Engineer: The design is a nanobody against a Fido domain-containing protein from Aurantimonadaceae. Here are the two sequences, each numbered straight along its chain rather than by an antibody scheme.
Target: MGSRLVPLDKWVVLALHADQLAHFGGAPGLRDEGLLASAVARVGNRLLDGGRAVSLSELAASLAFGIIRNHAFIDGNKRTSLAAALVFLEANGKALRSCDDDLLRTWLDLAAGDLSEQDLARWLEPRLAPLDGRGDDAGD
Starting nanobody: EVQLVESGGGVVQPGGSLRLSCVASRITSRIGSVAWYRQTPGNQRDWLATIFSNGVTNYADSVKGRFTVSRDNAKNTVYLQMNSLRPEDTALYYCRDLITLYWGQGTLVTVSS

Modelled complex:
Amino acid sequence: MGSRLVPLDKWVVLALHADQLAHFGGAPGLRDEGLLASAVARVGNRLLDGGRAVSLSELAASLAFGIIRNHAFIDGNKRTSLAAALVFLEANGKALRSCDDDLLRTWLDLAAGDLSEQDLARWLEPRLAPLDGRGDDAGD
Amino acid sequence: EVQLVESGGGVVQPGGSLRLSCVASRITSRIGSVAWYRQTPGNQRDWLATIFSNGVTNYADSVKGRFTVSRDNAKNTVYLQMNSLRPEDTALYYCRDLITLYWGQGTLVTVSS
Repeated sequence: MGSRLVPLDKWVVLALHADQLAHFGGAPGLRDEGLLASAVARVGNRLLDGGRAVSLSELAASLAFGIIRNHAFIDGNKRTSLAAALVFLEANGKALRSCDDDLLRTWLDLAAGDLSEQDLARWLEPRLAPLDGRGDDAGD
Repeated sequence: EVQLVESGGGVVQPGGSLRLSCVASRITSRIGSVAWYRQTPGNQRDWLATIFSNGVTNYADSVKGRFTVSRDNAKNTVYLQMNSLRPEDTALYYCRDLITLYWGQGTLVTVSS
């Protein structure tokens, strides 16, 4: 009953970026709308790839990596990428269980190029839990 | 620095309604995108609803149709309207800023007959 994927709206990513600038400052601006649209589209493209199962961890990692790699914003790509991944996971029924320091450090490593997209997916996978506090539904 | 403060919790009867508030404490900053969560003793925090700074909203299936999130930018406030409350809605309710990841201190809602 819950295989319906909810994609992330690019307008939500823009709102999160504006929020990031309001909190932390930095130069405003989107370098190219196409770069943002491409980053968001990675999720849909991975799903259309067919032929193998794609996990929510892989989809969230693809989204987060795409925002950072495409560098669509002048500033704030790291924190915008993080917020977008959290929102995407929650909209698709998963909570990310991590302390804030580990979360921010992981995205710092991603932005620095010290963590691959695949590494991020592997980092996320054991940290996802179903919403409603039922992290052990697998045995039912 | 932006801090969020929840208020509006209390004791209500089943079937009742309650409106929670989440206020950004810094006068010069607009409240951004905010999510609501709740936590019962011994459990992790459960996501309930999100409102983005552009007005888009998302809801967990467990609260759709009963809870409504809204914002009043002039008051720098986000609200969670909770209707048709049930005993299982008894919890500490938190709001969280999606960019800074700061949590509020929580406001207790008790639904009992």
What does the site look like?

Analyst: It is a mostly greasy helical surface edged with charge. One target helix offers Trp11, Val12, Ala15, Leu16, Asp19, His23 and Phe24, a second offers Val87, Glu90 and Ala91, and nearby loops add Val6, Asp9, Leu131, Asp132 and Asp137. The nanobody meets them with its three binding loops, CDR1 to CDR3, and part of its framework. All structures here, and the direction of every binding change, come from computation; no measurement has confirmed them.

Engineer: Start with p.Phe52Leu in CDR2. What does Phe52 do?

Analyst: Its ring sits against the target's Val12, Leu16 and Val87. For the leucine variant, the predicted effect is strongly negative, so the starting design remains the baseline. The model gives no reliable placement, so the new contacts are unknown. A likely reason is that leucine is smaller and lacks the aromatic ring, leaving this greasy patch less well covered.

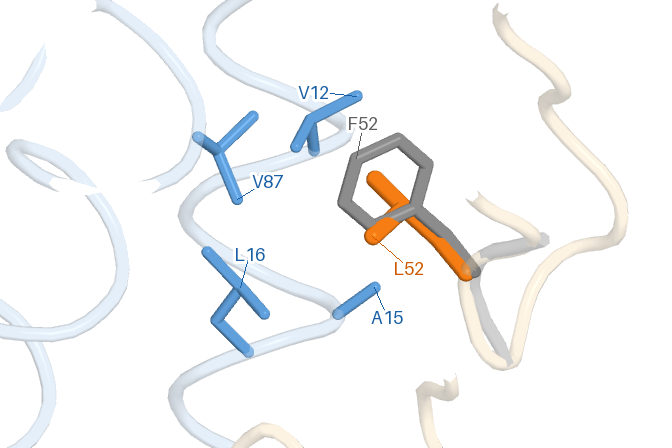
Close-up of p.Phe52Leu laid onto the earlier design's pose, with the old side chain gray, the new one orange, and the target's Val12, Ala15, Leu16 and Val87 blue. Only one of the repeated predictions is pictured each time, with dashes for its possible hydrogen bonds; the text counts only contacts that most of the models share.

Engineer: The following variant pairs p.Ser33Glu in CDR1 with p.Leu98Ile in CDR3. What is at stake?

Analyst: Ser33 hydrogen-bonds to the target's Asp19 through both its backbone and its side chain, while Leu98 rests on Leu16. Together, the two replacements have a strongly negative predicted effect, and the baseline stands. Again the modelled complex is too uncertain to read contacts from. Glutamate would bring negative charge towards Asp19, which probably hurts, but the pair cannot be separated.

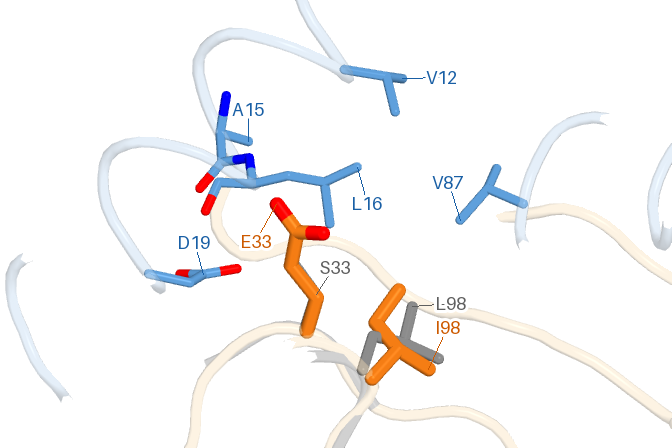
Close-up of p.Ser33Glu and p.Leu98Ile laid onto the earlier design's pose, with the target's Val12, Ala15, Leu16, Asp19 and Val87.

Engineer: Now two CDR2 replacements, p.Val56Lys and p.Asn58Leu. What do the old residues touch?

Analyst: Val56 lies against the target's Val12, and Asn58 only grazes Ala91. Here the predicted effect is positive, and this variant becomes the baseline. Lys56 forms a salt bridge with Asp9, and Leu58 makes light contact with Val6, Val87 and Ala91. Elsewhere, the nanobody's Gln44 gains a hydrogen bond to the target's Arg97, while its Asp97 loses its contact with His23. Placing a positive charge beside an acid plausibly helps, though the share owed to each replacement is unknown.

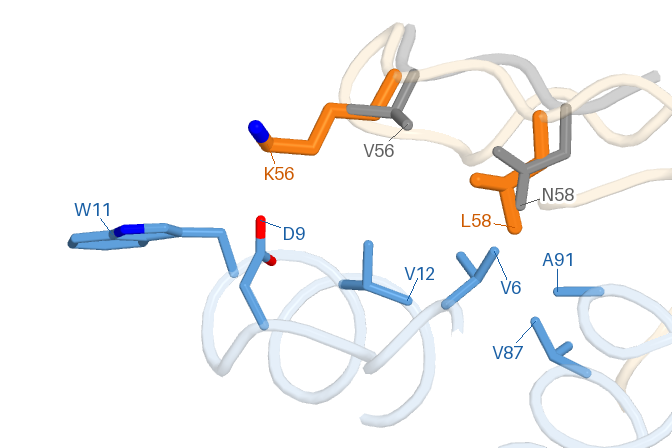
Close-up of p.Val56Lys and p.Asn58Leu, with the target's Val6, Asp9, Trp11, Val12, Val87 and Ala91.

Engineer: In CDR3, p.Ile99Arg comes with p.Leu101Pro. How are those positions used?

Analyst: Ile99 nestles among Asp19, Gln20, His23 and Phe24 of the target. Leu101 has only faint contact with Leu82, Leu86, Asp100 and Leu103. The predicted effect of the pair is strongly negative, leaving the baseline unchanged. Arg99 keeps Asp19 and His23 but loses Gln20 and Phe24, and Pro101 holds nothing steadily. The whole pose moves: Arg96 now pairs with Glu90, but Gln44 loses Arg97 and Trp47 loses Leu131. Swapping a greasy side chain for a charged one beside Phe24 may be part of the cost.

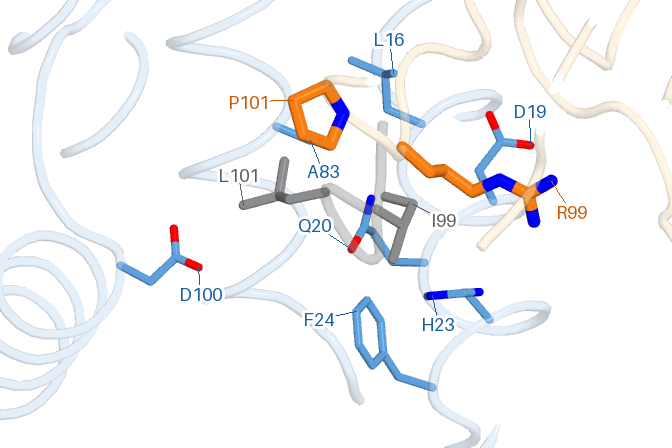
Close-up of p.Ile99Arg and p.Leu101Pro, with the target's Leu16, Asp19, Gln20, His23, Phe24, Ala83 and Asp100.

Engineer: Position 98 returns, this time alone, as p.Leu98Lys. Does it give up a greasy contact?

Analyst: Yes, the one with the target's Leu16. Even so, the predicted effect is positive, and the lysine variant is the new baseline. Lys98 forms a salt bridge with Glu90, and the neighbouring Leu101 now rests on Leu86. The likely gain is opposite charges meeting at Glu90.

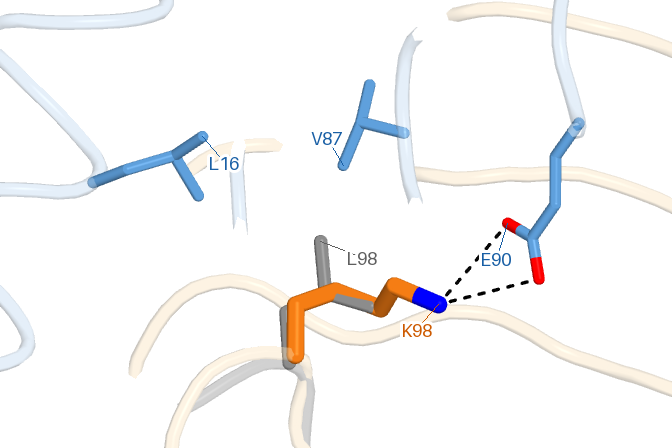
Close-up of p.Leu98Lys, with the target's Leu16, Val87 and Glu90.

Engineer: Then p.Ser53Glu in CDR2. What is Ser53 doing?

Analyst: It hydrogen-bonds to the target's Asp19. With glutamate there, the predicted effect is negative, and the baseline holds. Glu53 still lies against Asp19 but no longer hydrogen-bonds to it, and Lys56 loses its contact with Val12. Two negative side chains side by side would be expected to repel.

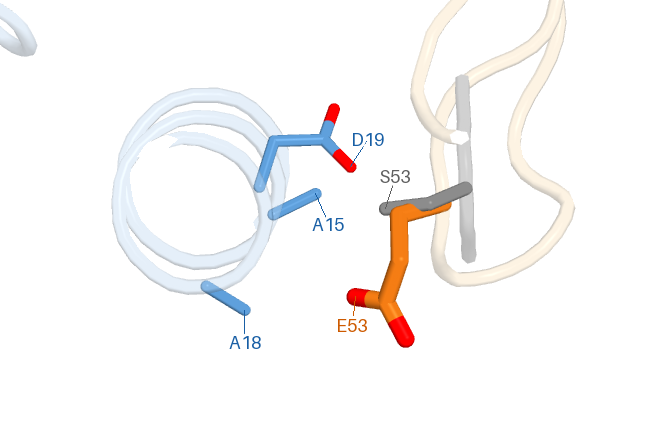
Close-up of p.Ser53Glu, with the target's Ala15, Ala18 and Asp19.

Engineer: What about p.Phe52Leu again, now joined by p.Lys56Val?

Analyst: In this baseline Phe52 still covers Val12, Leu16 and Val87, while Lys56 touches Val12 and Asp9 and pairs its charge with Asp9. The predicted effect is strongly negative, so nothing is carried forward. Leu52 keeps only Val12, and Val56 has no lasting contact. Asn54 also loses its hydrogen bond to the backbone of Trp11, and Leu101 its contact with Leu86. Lost aromatic bulk at position 52 fits the earlier leucine result, although the lost charge at 56 may contribute.

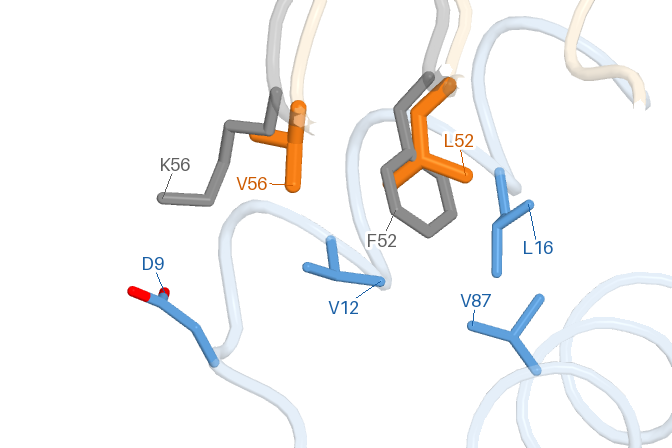
Close-up of p.Phe52Leu and p.Lys56Val, with the target's Asp9, Val12, Leu16 and Val87.

Engineer: Next, p.Ser33Phe in CDR1 with p.Asp97Leu in CDR3?

Analyst: Ser33 is still hydrogen-bonded to the target's Asp19 through backbone and side chain, and Asp97 just brushes His23. Both replacements add greasy bulk. Their joint predicted effect is strongly negative, and the baseline is kept. No trustworthy pose emerges, so the contacts cannot say why. One plausible cause is that phenylalanine is much larger than serine and cannot hydrogen-bond through its side chain.

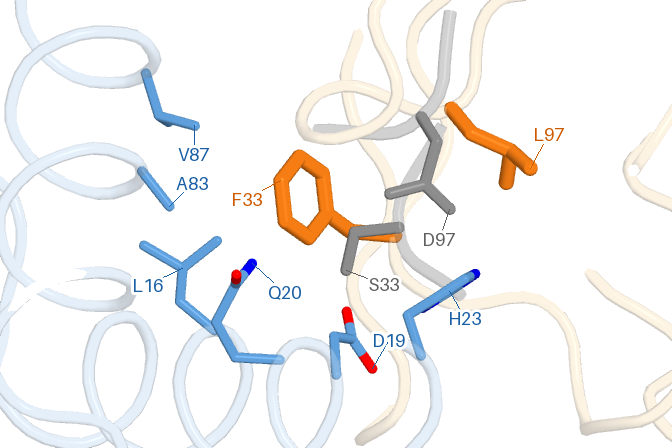
Close-up of p.Ser33Phe and p.Asp97Leu laid onto the earlier design's pose, with the target's Leu16, Asp19, Gln20, His23, Ala83 and Val87.

Engineer: Now p.Ser53Glu is retried alongside p.Thr50Ile, also in CDR2. What does Thr50 contribute?

Analyst: Very little, just a light touch on Glu90; Ser53 has its hydrogen bond to Asp19. This time the predicted effect is positive, and the double variant becomes the baseline. The pose shifts. Glu53 hydrogen-bonds to His23 and, through its backbone, to Asp19, though its negative charge still sits near that acid. Ile50 lightly touches Val87. Tyr37 and Arg45 gain contacts with Leu131, and Gln44 with Pro130, while Ser33 loses Asp19 and Val2 loses His23. Since glutamate alone does worse, isoleucine seems to matter in this pairing, perhaps by being greasier; it is not tested alone.

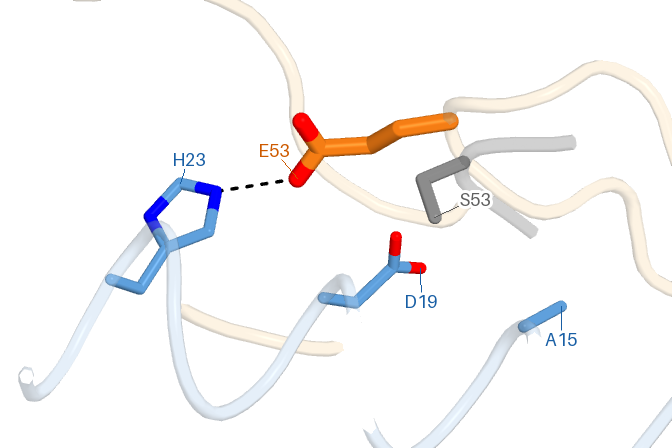
Close-up of p.Ser53Glu, with the target's Ala15, Asp19 and His23.

Engineer: Could an aromatic residue serve at position 98, as p.Lys98Tyr?

Analyst: Lys98 holds its salt bridge with the target's Glu90. For tyrosine the predicted effect is negative, and lysine stays in the baseline. Tyr98 does hydrogen-bond to Glu90 and lies against it and Val87, and Ser33 regains a hydrogen bond to Asp19, but Lys56 loses Ala15. Tyrosine is normally uncharged, so it probably answers the acid less well than lysine.

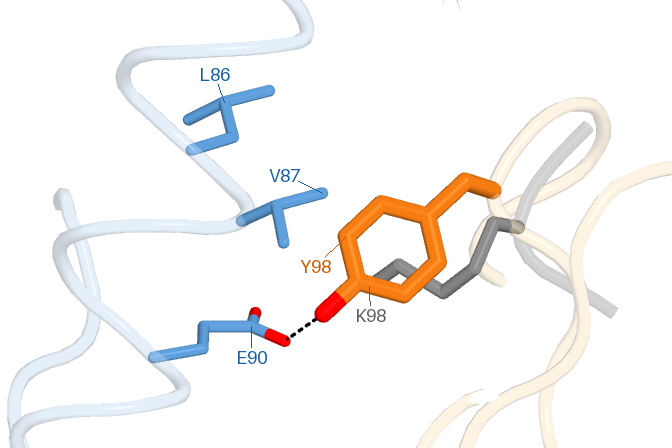
Close-up of p.Lys98Tyr, with the target's Leu86, Val87 and Glu90.

Engineer: And p.Lys56Met, which removes the charge but keeps a long side chain?

Analyst: Lys56 pairs with Asp9 and also lies along Trp11, Val12 and Ala15. The predicted effect is neutral, so the baseline keeps its lysine. Met56 loses the salt bridge but retains all three other contacts. That suggests its greasy reach roughly makes up for the missing charge.

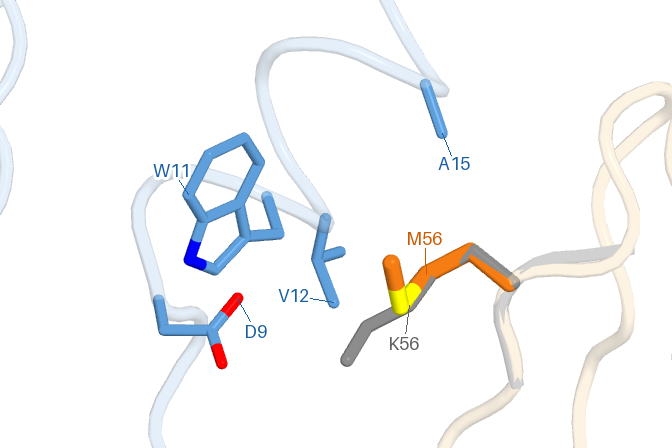
Close-up of p.Lys56Met, with the target's Asp9, Trp11, Val12 and Ala15.

Engineer: The next variant combines p.Leu58Asp in CDR2 and p.Arg96Thr in CDR3. What do they replace?

Analyst: Leu58 sits on the target's Val6, and Arg96 forms salt bridges with Glu90 and Asp137. The predicted effect is strongly negative, with the baseline untouched. The model does not settle on a dependable pose, so there are no new contacts to compare. Together the replacements remove a positive charge and add a negative one near an acid-rich site, which is a likely handicap, but neither can be blamed alone.

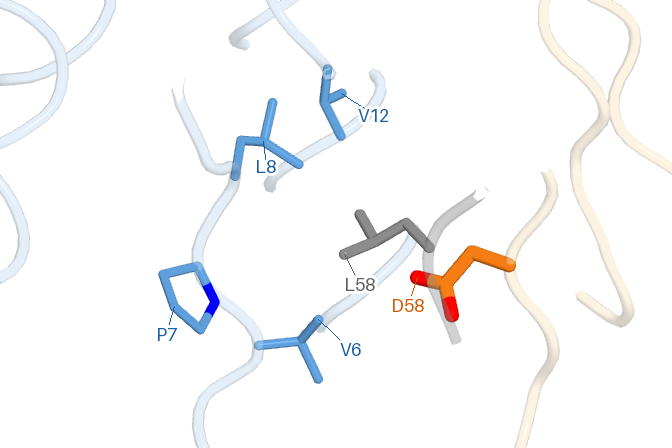
Close-up of p.Leu58Asp, with the target's Val6, Pro7, Leu8 and Val12.

Engineer: In CDR1, does p.Gly32Asp make better use of His23?

Analyst: Gly32 only skims that histidine. Asp32 hydrogen-bonds to it and lies against it, and Ser33 regains its hydrogen bond to Asp19. Yet the predicted effect is negative, and the baseline remains. The contacts do not explain this; one possibility is that another negative charge is unwelcome near Asp19.

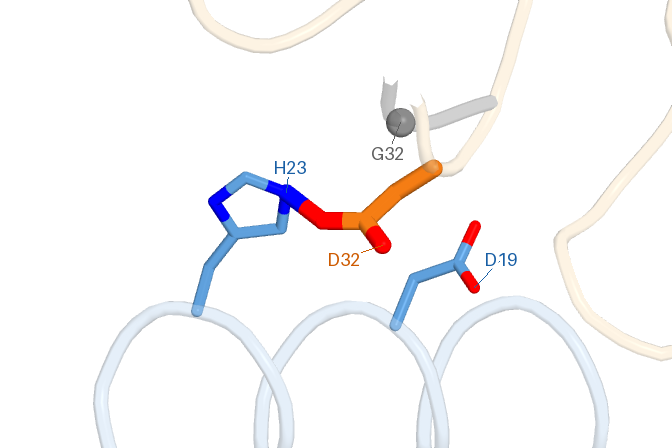
Close-up of p.Gly32Asp, with the target's Asp19 and His23.

Engineer: Then p.Arg30Lys in CDR1 with p.Thr57Ala in CDR2?

Analyst: Arg30 lightly touches the target's Ala22 and His23, and Thr57 has no steady contact. The pair's predicted effect is negative, so both old residues stay. Lys30 rests on His23, and Ala57 touches nothing steadily. Further away, Tyr37 loses Leu131 and Arg96 loses its salt bridge with Glu90. Those losses may account for the result, but how the replacements cause them is unclear.

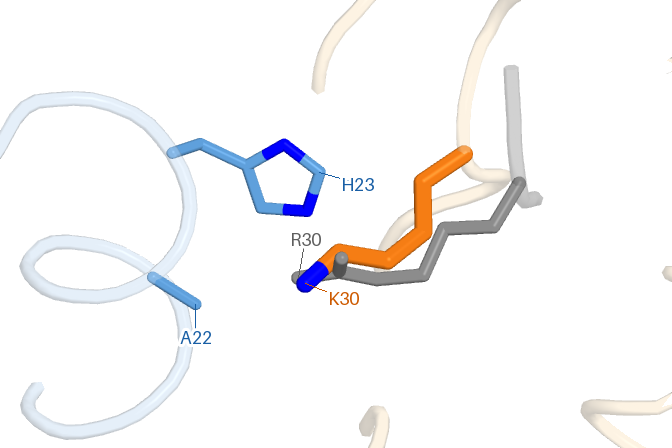
Close-up of p.Arg30Lys, with the target's Ala22 and His23.

Engineer: What of p.Asn54Asp in CDR2 with p.Arg96Lys in CDR3, which keeps the positive charge at 96?

Analyst: Asn54 barely meets Ala15, and Arg96 bridges Glu90 and Asp137. The predicted effect is negative, and the baseline does not change. Asp54 still only grazes Ala15. Lys96 pairs with Asp137 and Asp140, and Lys98 also gains Asp140, but the Arg96 link to Glu90 and the Lys56 link to Asp9 are gone. Losing those two charge pairs may outweigh the new ones, though the replacements are not separated.

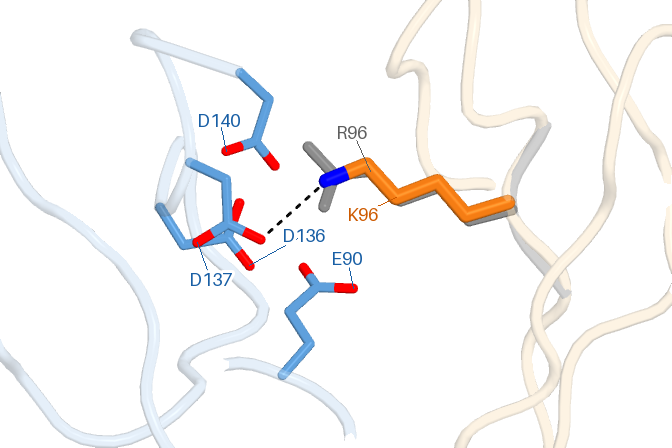
Close-up of p.Arg96Lys, with the target's Glu90, Asp136, Asp137 and Asp140.

Engineer: So which design is the overall best?

Analyst: It is the baseline carrying p.Thr50Ile, p.Ser53Glu, p.Val56Lys, p.Asn58Leu and p.Leu98Lys. Against the start, its predicted effect is strongly positive, and its modelled interface is confident.
Final nanobody: EVQLVESGGGVVQPGGSLRLSCVASRITSRIGSVAWYRQTPGNQRDWLAIIFENGKTLYADSVKGRFTVSRDNAKNTVYLQMNSLRPEDTALYYCRDKITLYWGQGTLVTVSS

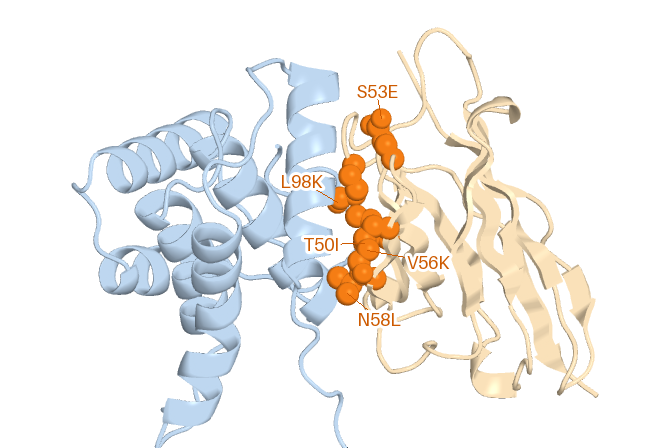
The whole final complex, with the target pale blue, the nanobody pale orange, and the side chains that differ from the start shown as orange spheres.

Engineer: What does this target want from a binder?

Analyst: The predictions favor a greasy centre ringed by positive charge. Position 52 needs a large aromatic side chain over Val12 and Leu16; leucine fares badly both alone and in company. Position 99 appears to want a greasy residue near His23 and Phe24, though arginine is tried only alongside proline at 101.

Position 98 favors lysine facing Glu90, ahead of both leucine and tyrosine. Arginine at 96 looks valuable for reaching Glu90 and Asp137, but its replacements always come with others. Position 56 suits a long side chain that covers Trp11, Val12 and Ala15; lysine and methionine are predicted to do about equally well. Leucine at 58 fits beside Val6, and aspartate there looks risky, again on paired evidence.

Be wary of added negative charge near Asp19. Glutamate at 53 is favored only together with isoleucine at 50, and aspartate at 32 is predicted to weaken binding despite its new contact with His23. Position 33 seems best left small, since glutamate and phenylalanine both do badly there, each with a partner. A new contact is not enough by itself: what matters is whether the rest of the interface survives it.